Reading the interface between an antibody Fv and a bacterial cupin

The starting design is an antibody Fv whose heavy chain (HC) and light chain (LC) both rest on the target, a bacterial cupin. All structures and binding effects described here come from computation, not from experiment.

Target sequence: MATHFTVPHAHFTTGMSVYPVGEGAPMHKHNCDEQVTLLEGTGECEIGGVITPLAYLDSTYIPAGIFHCFRNMGTTPMRILWVYDTVRVTRTFAADGIEVEHLSPADLMGNALSQ

Starting design: VH: QVQLQQSGADLVRPGASVKLSCTASGFSYTPSMIHWVKQRPEQGLEWIGRIITRSGVTKYAPKFQDKATLTADTSSNTAYLQLSSLTSEDTAVYYCGRDHSLQSWGQGTTLTVSS VL: DIVMTQSQKLMSTSVGDRVSITCKASQIVGFELAWYQQKPGQSPKPLIYLLDQRYTGVPDRFTGSGSGTDFTLTINNVQSDDLADYFCLQDVKYPYTFGAGTKLELK

Numbering runs sequentially along each chain rather than by an antibody scheme. Binder residues carry HC or LC; all others belong to the target.

The heavy chain covers I51, R71 and M73, with HC S32 hydrogen-bonded to E44 and HC D99 close to that same acid. The light chain's CDR-L1 runs along the A94 to G97 loop, making backbone hydrogen bonds with A94 and A95. LC L50 lies against M27 and F67, and LC Y49 against G48 and G49.

1. We begin with HC D99Y, LC G30D and LC L50V. HC D99 touches I51 near E44, LC G30 bonds to the A95 backbone, and LC L50 contacts M27 and F67. The variant's predicted interaction is far weaker than the starting design's. No reliable pose emerges, and with three simultaneous mutations we cannot assign blame.

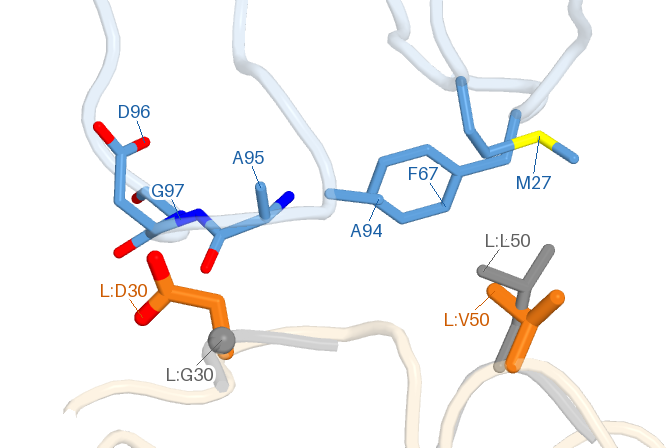
LC L50V and LC G30D laid onto the earlier pose near M27, F67 and A95, with old side chains gray, new ones orange and target residues blue. Dashes in these pictures mark polar contacts in a single prediction; the text follows the consensus of the predictions, so the two can differ.

2. Next come HC D99G, LC V29P and LC G30T. Besides the I51 and A95 contacts just described, this involves LC V29, which grazes A94 and A95. The modelled interaction suffers badly, leaving no dependable pose. Proline and threonine both restrict the backbone, which might distort CDR-L1.

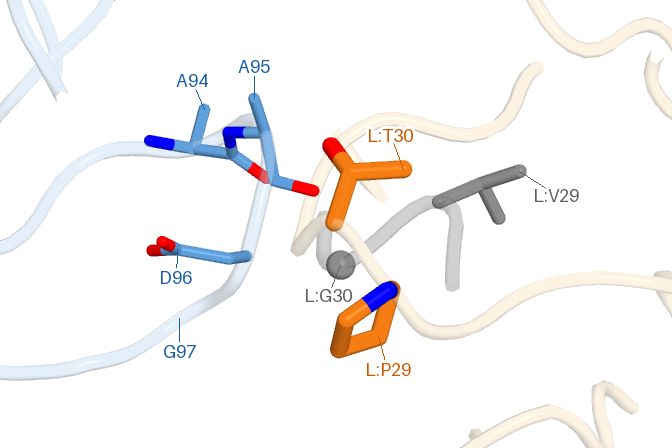
LC G30T and LC V29P laid onto the earlier pose, beside A94 to G97.

3. This round combines HC V57P, HC R98Y and LC E32D. HC V57 has no steady contact, HC R98 brushes I51, and LC E32 rests on A94. Together the mutations give a severely compromised predicted affinity. The variant cannot be placed with confidence, so the cause stays open.

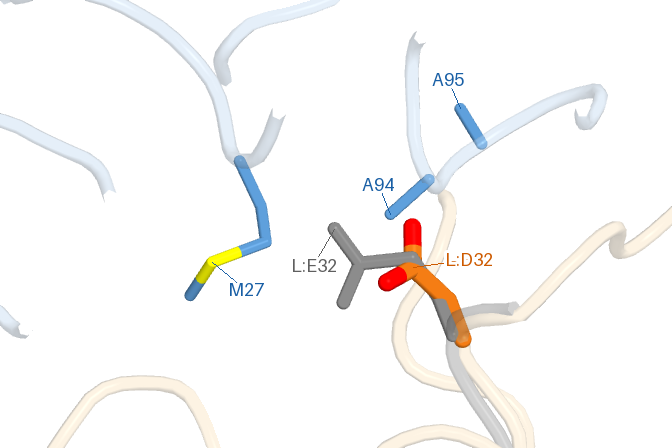
LC E32D with M27, A94 and A95.

4. HC D99G alone removes the aspartate that touches I51 and sits near E44. Relative to the starting design, it seems to leave predicted complex formation about unchanged, and it is not kept. The glycine only skims I51. HC T30, HC R54 and HC H100 gain contacts with P53, T75 and Q115, while HC Y29 loses I51 and HC S32 loses E44 and M73. Any relief of charge repulsion may be offset in this rearrangement.

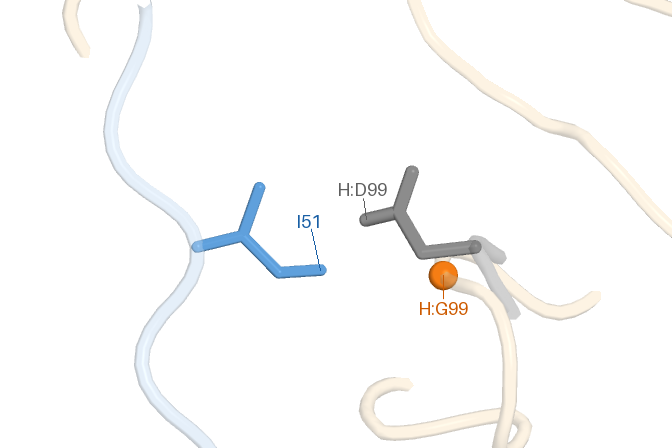
HC D99G beside I51.

5. Now take HC Y29L, HC S32Q and LC F31V. HC Y29 contacts I51, and HC S32 contacts E44 and M73. LC F31 lies against F67, A94 and G97 and bonds to the A94 backbone. The computed interaction loses a great deal of strength, and no trustworthy pose remains. Two aromatic rings disappear at once, so lost packing is a plausible cause.

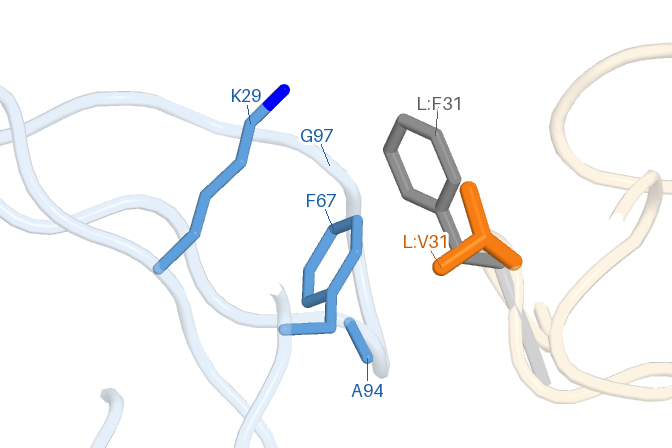
LC F31V with K29, F67, A94 and G97.

6. The mutations here are HC R54I, HC D99L and LC L50I. HC R54 lightly touches T42 and M73 to T75, HC D99 meets I51, and LC L50 meets M27 and F67. The predicted interaction suffers heavily. With no settled pose, we learn only that aliphatic side chains do not automatically suit these sites.

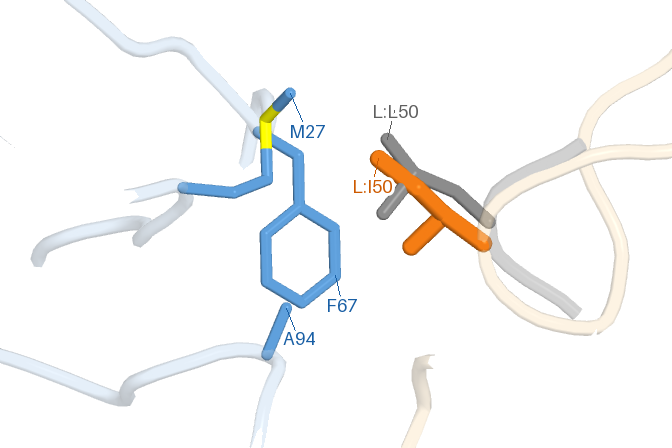
LC L50I with M27, F67 and A94.

7. LC Y49N replaces a framework tyrosine that covers G48 and G49 and hydrogen-bonds to their backbone. Predicted affinity is roughly conserved, and the starting design stays. Asparagine gives up the glycines but bonds to E46, while HC Y29 loses I51. The new bond may compensate for the losses.

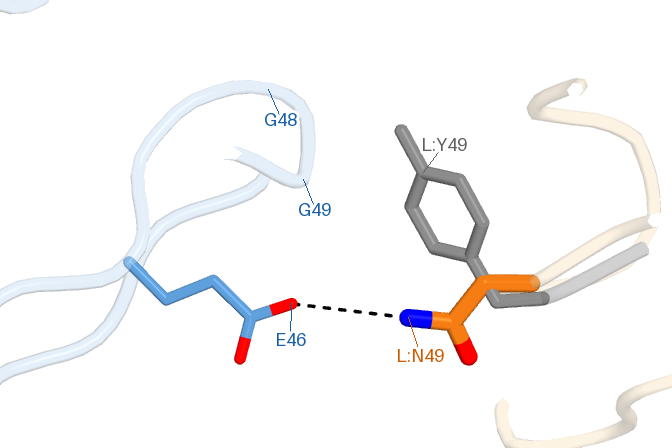
LC Y49N with E46, G48 and G49.

8. LC Y49T changes the same tyrosine over G48 and G49. In the model, it seems to leave complex formation essentially unaffected, and it is not adopted. Threonine makes no steady contact, and LC L50 loses F67. Apparently the tyrosine's packing and hydrogen bonds add little on balance.

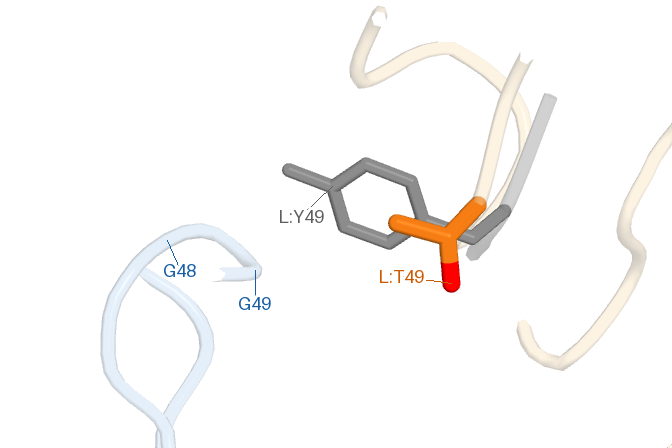
LC Y49T beside G48 and G49.

9. Consider HC S32D, HC R54G and HC Q103I. HC S32 contacts E44 and M73, HC R54 grazes T42 and M73 to T75, and HC Q103 grazes E46 and I51. The variant is predicted to bind far more weakly than the best design so far, and its placement is uncertain. An aspartate could repel E44, although that mutation is not isolated.

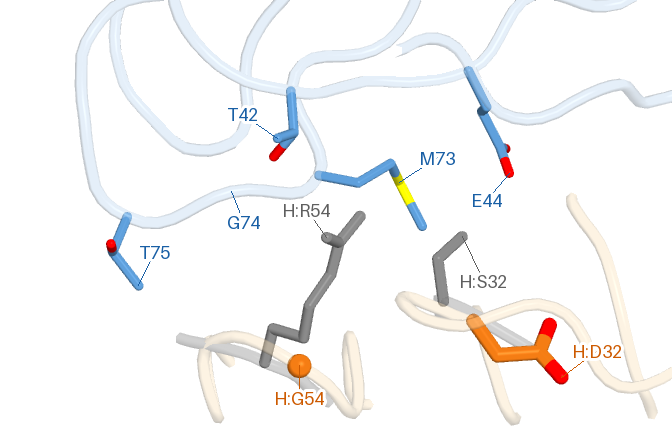
HC R54G and HC S32D with T42, E44 and M73 to T75.

10. LC F31V now appears alone, replacing the phenylalanine against F67, A94 and G97. The modelled interaction suffers, and no convincing pose is found. Valine probably cannot span the surface that the ring covers. This may explain part of round 5, where the loss is larger.

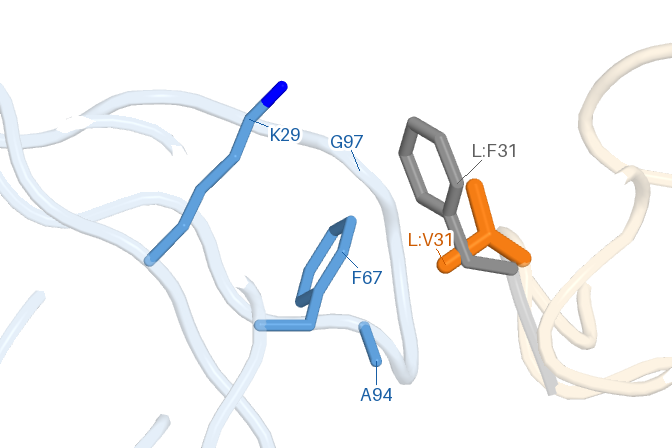
LC F31V among K29, F67, A94 and G97.

11. HC S55H enlarges a CDR-H2 serine that skims V21, G74 and T75. The expected affinity is compromised. Histidine does settle against V21, and HC R54 gains M73, but HC H100 loses R71 and LC I28 loses D96. The local gain may come at the price of a poorer fit elsewhere.

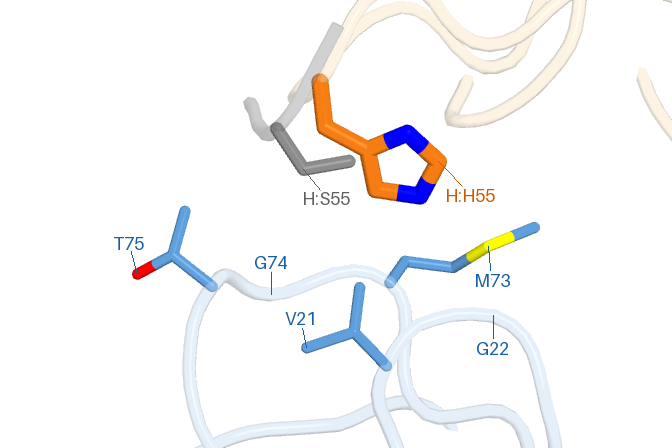
HC S55H with V21, G22 and M73 to T75.

12. LC Y49F removes just the hydroxyl from the tyrosine that covers and hydrogen-bonds to G48 and G49. The mutation is predicted to favor complex formation, and the variant becomes the best design so far. The ring stays on both glycines without the hydrogen bonds. Burying a hydroxyl means stripping away water, a cost those bonds may not repay. That would fit rounds 7 and 8, where dropping ring and hydroxyl together breaks even.

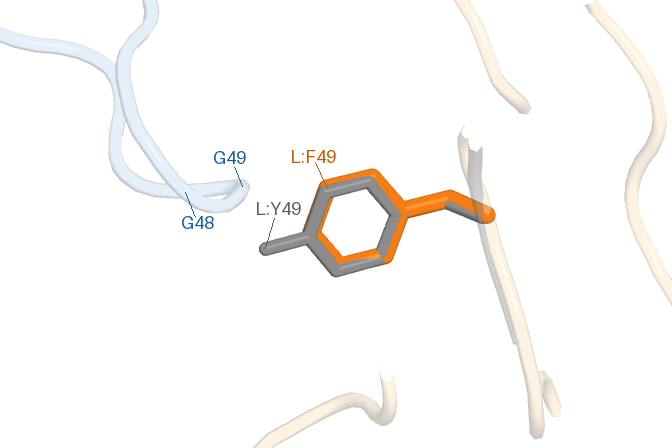
LC Y49F against G48 and G49.

13. With LC Y49F in place, LC L50F changes the leucine against M27 and F67. The computed interaction is much weaker than that of the best design so far, and no credible pose results. The rigid ring may be too bulky for this space.

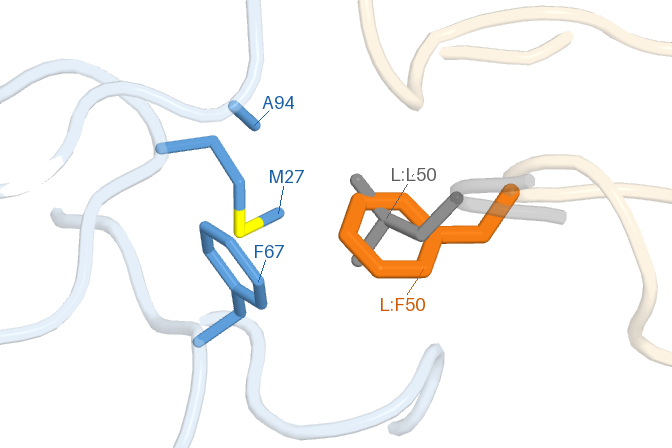
LC L50F with M27, F67 and A94.

14. HC V57I adds one carbon to a CDR-H2 valine that now just reaches V21. The predicted interaction benefits, and the mutation is carried forward with LC Y49F. Isoleucine makes proper contact with V21, HC Y29 gains P53, and HC R54 bonds to the M73 backbone. The longer side chain likely closes a small hydrophobic gap.

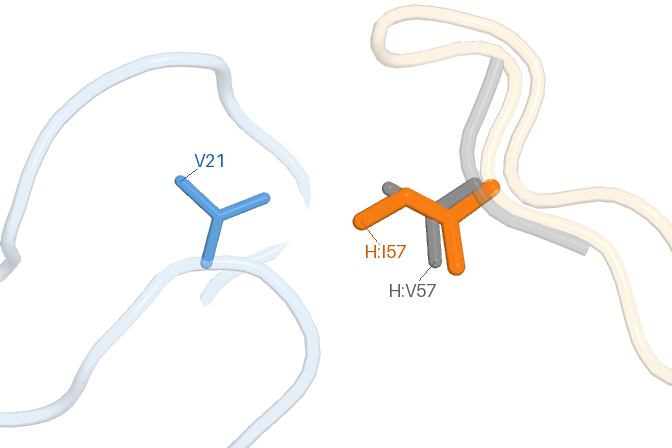
HC V57I beside V21.

15. LC L50V shortens the leucine that contacts M27 and F67. Introduced into the best design so far, it lowers the predicted affinity and is set aside. Valine keeps F67 but loses M27, and the bond from HC R54 to M73 disappears. Reduced hydrophobic contact is a possible cause, at least in this background.

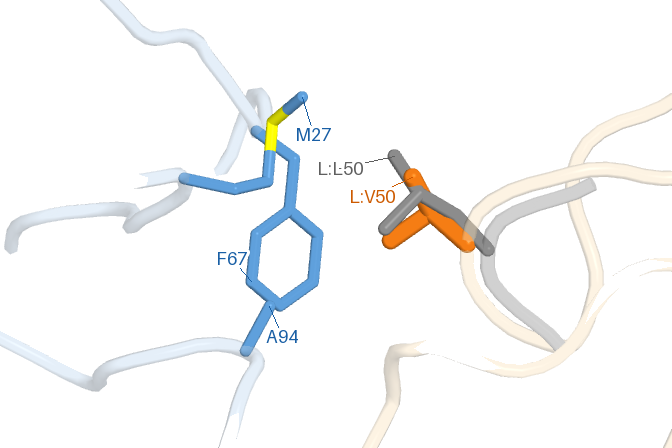
LC L50V with M27, F67 and A94.

16. This round joins HC D99G, LC L50V and LC L51A. HC D99 rests on I51, LC L50 on M27 and F67, and LC L51 has no steady contact. The combination is predicted to favor complex formation over the best design so far, and all three mutations are kept. The glycine grazes E46 and I51, the valine holds F67, and the alanine stays out of steady contact. HC R98 gains a salt bridge with E44, HC P31 reaches M73 and HC M33 reaches R71, while HC Y29 loses I51 and P53 and HC S32 loses E44. Removing the aspartate may free the arginine to pair with E44. Yet HC D99G alone is neutral on the starting design and LC L50V alone is unfavorable, so no single mutation earns the credit.

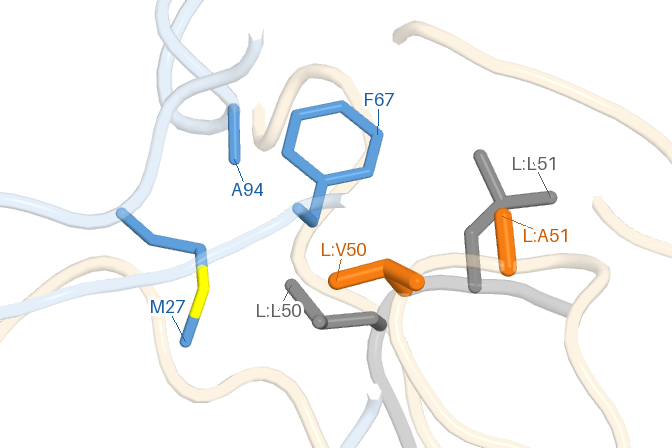
LC L50V and LC L51A with M27, F67 and A94.

17. Here we make HC I52L, HC S55R and LC G30D. HC I52 contacts R71 and M73, HC S55 skims V21, G74 and T75, and LC G30 bonds to the A95 backbone. The variant is predicted to lose much of the strength of the best design so far, and has no reliable pose. As in rounds 1 and 2, LC G30 is replaced, which makes it a suspect without proving the case.

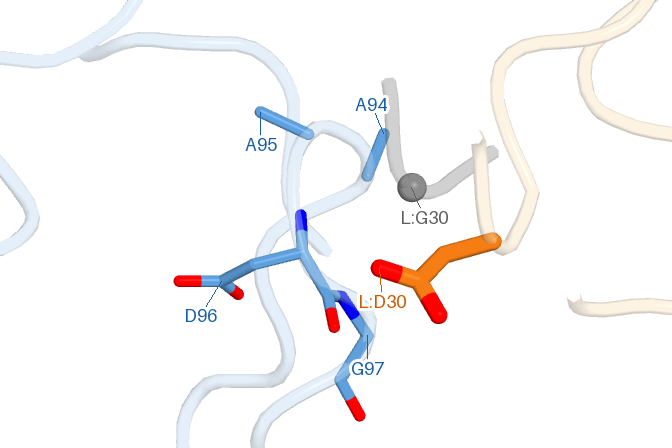
LC G30D beside A94 to G97.

The best design overall comes from round 16 and carries HC V57I, HC D99G, LC Y49F, LC L50V and LC L51A. It is predicted to bind far better than the starting design, with a confidently modelled interface.

Final design: VH: QVQLQQSGADLVRPGASVKLSCTASGFSYTPSMIHWVKQRPEQGLEWIGRIITRSGITKYAPKFQDKATLTADTSSNTAYLQLSSLTSEDTAVYYCGRGHSLQSWGQGTTLTVSS VL: DIVMTQSQKLMSTSVGDRVSITCKASQIVGFELAWYQQKPGQSPKPLIFVADQRYTGVPDRFTGSGSGTDFTLTINNVQSDDLADYFCLQDVKYPYTFGAGTKLELK

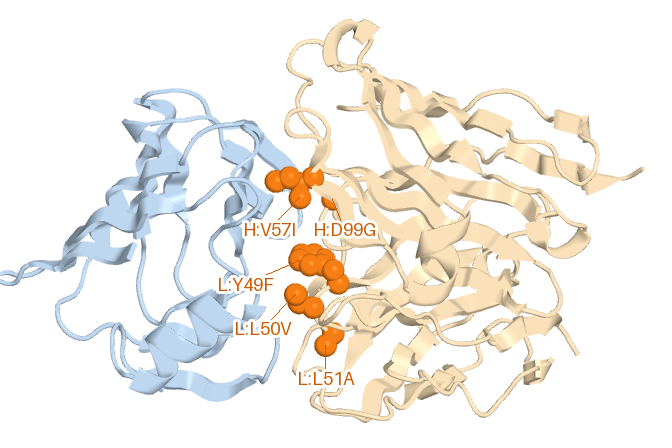
The final complex, with the target pale blue, the binder pale orange and side chains that differ from the start as orange spheres.

What does this target want? On the light chain, the predictions favor an aromatic ring at LC F31 against F67, A94 and G97, supported by LC E32 and LC V92 and by backbone bonds from LC G30 and LC F31. Over G48 and G49 they favor LC F49, a ring without a hydroxyl. Position LC 50 suits a modest aliphatic side chain against F67, with valine favored only alongside HC D99G and LC L51A.

On the heavy chain, they favor isoleucine at HC 57 against V21, and the best design covers R71 and M73 with the nonpolar HC P31, HC M33 and HC I52. The acidic patch takes complementary partners: HC R98 pairs with E44, while HC H100 and HC Q103 hydrogen-bond to E46, with no acid left at HC 99.

The predictions argue against shrinking LC F31 to valine, enlarging LC 50 to phenylalanine, or placing histidine at HC 55. Replacing LC G30 or adding an acid near E44 also looks risky, though that evidence comes only from combined mutations.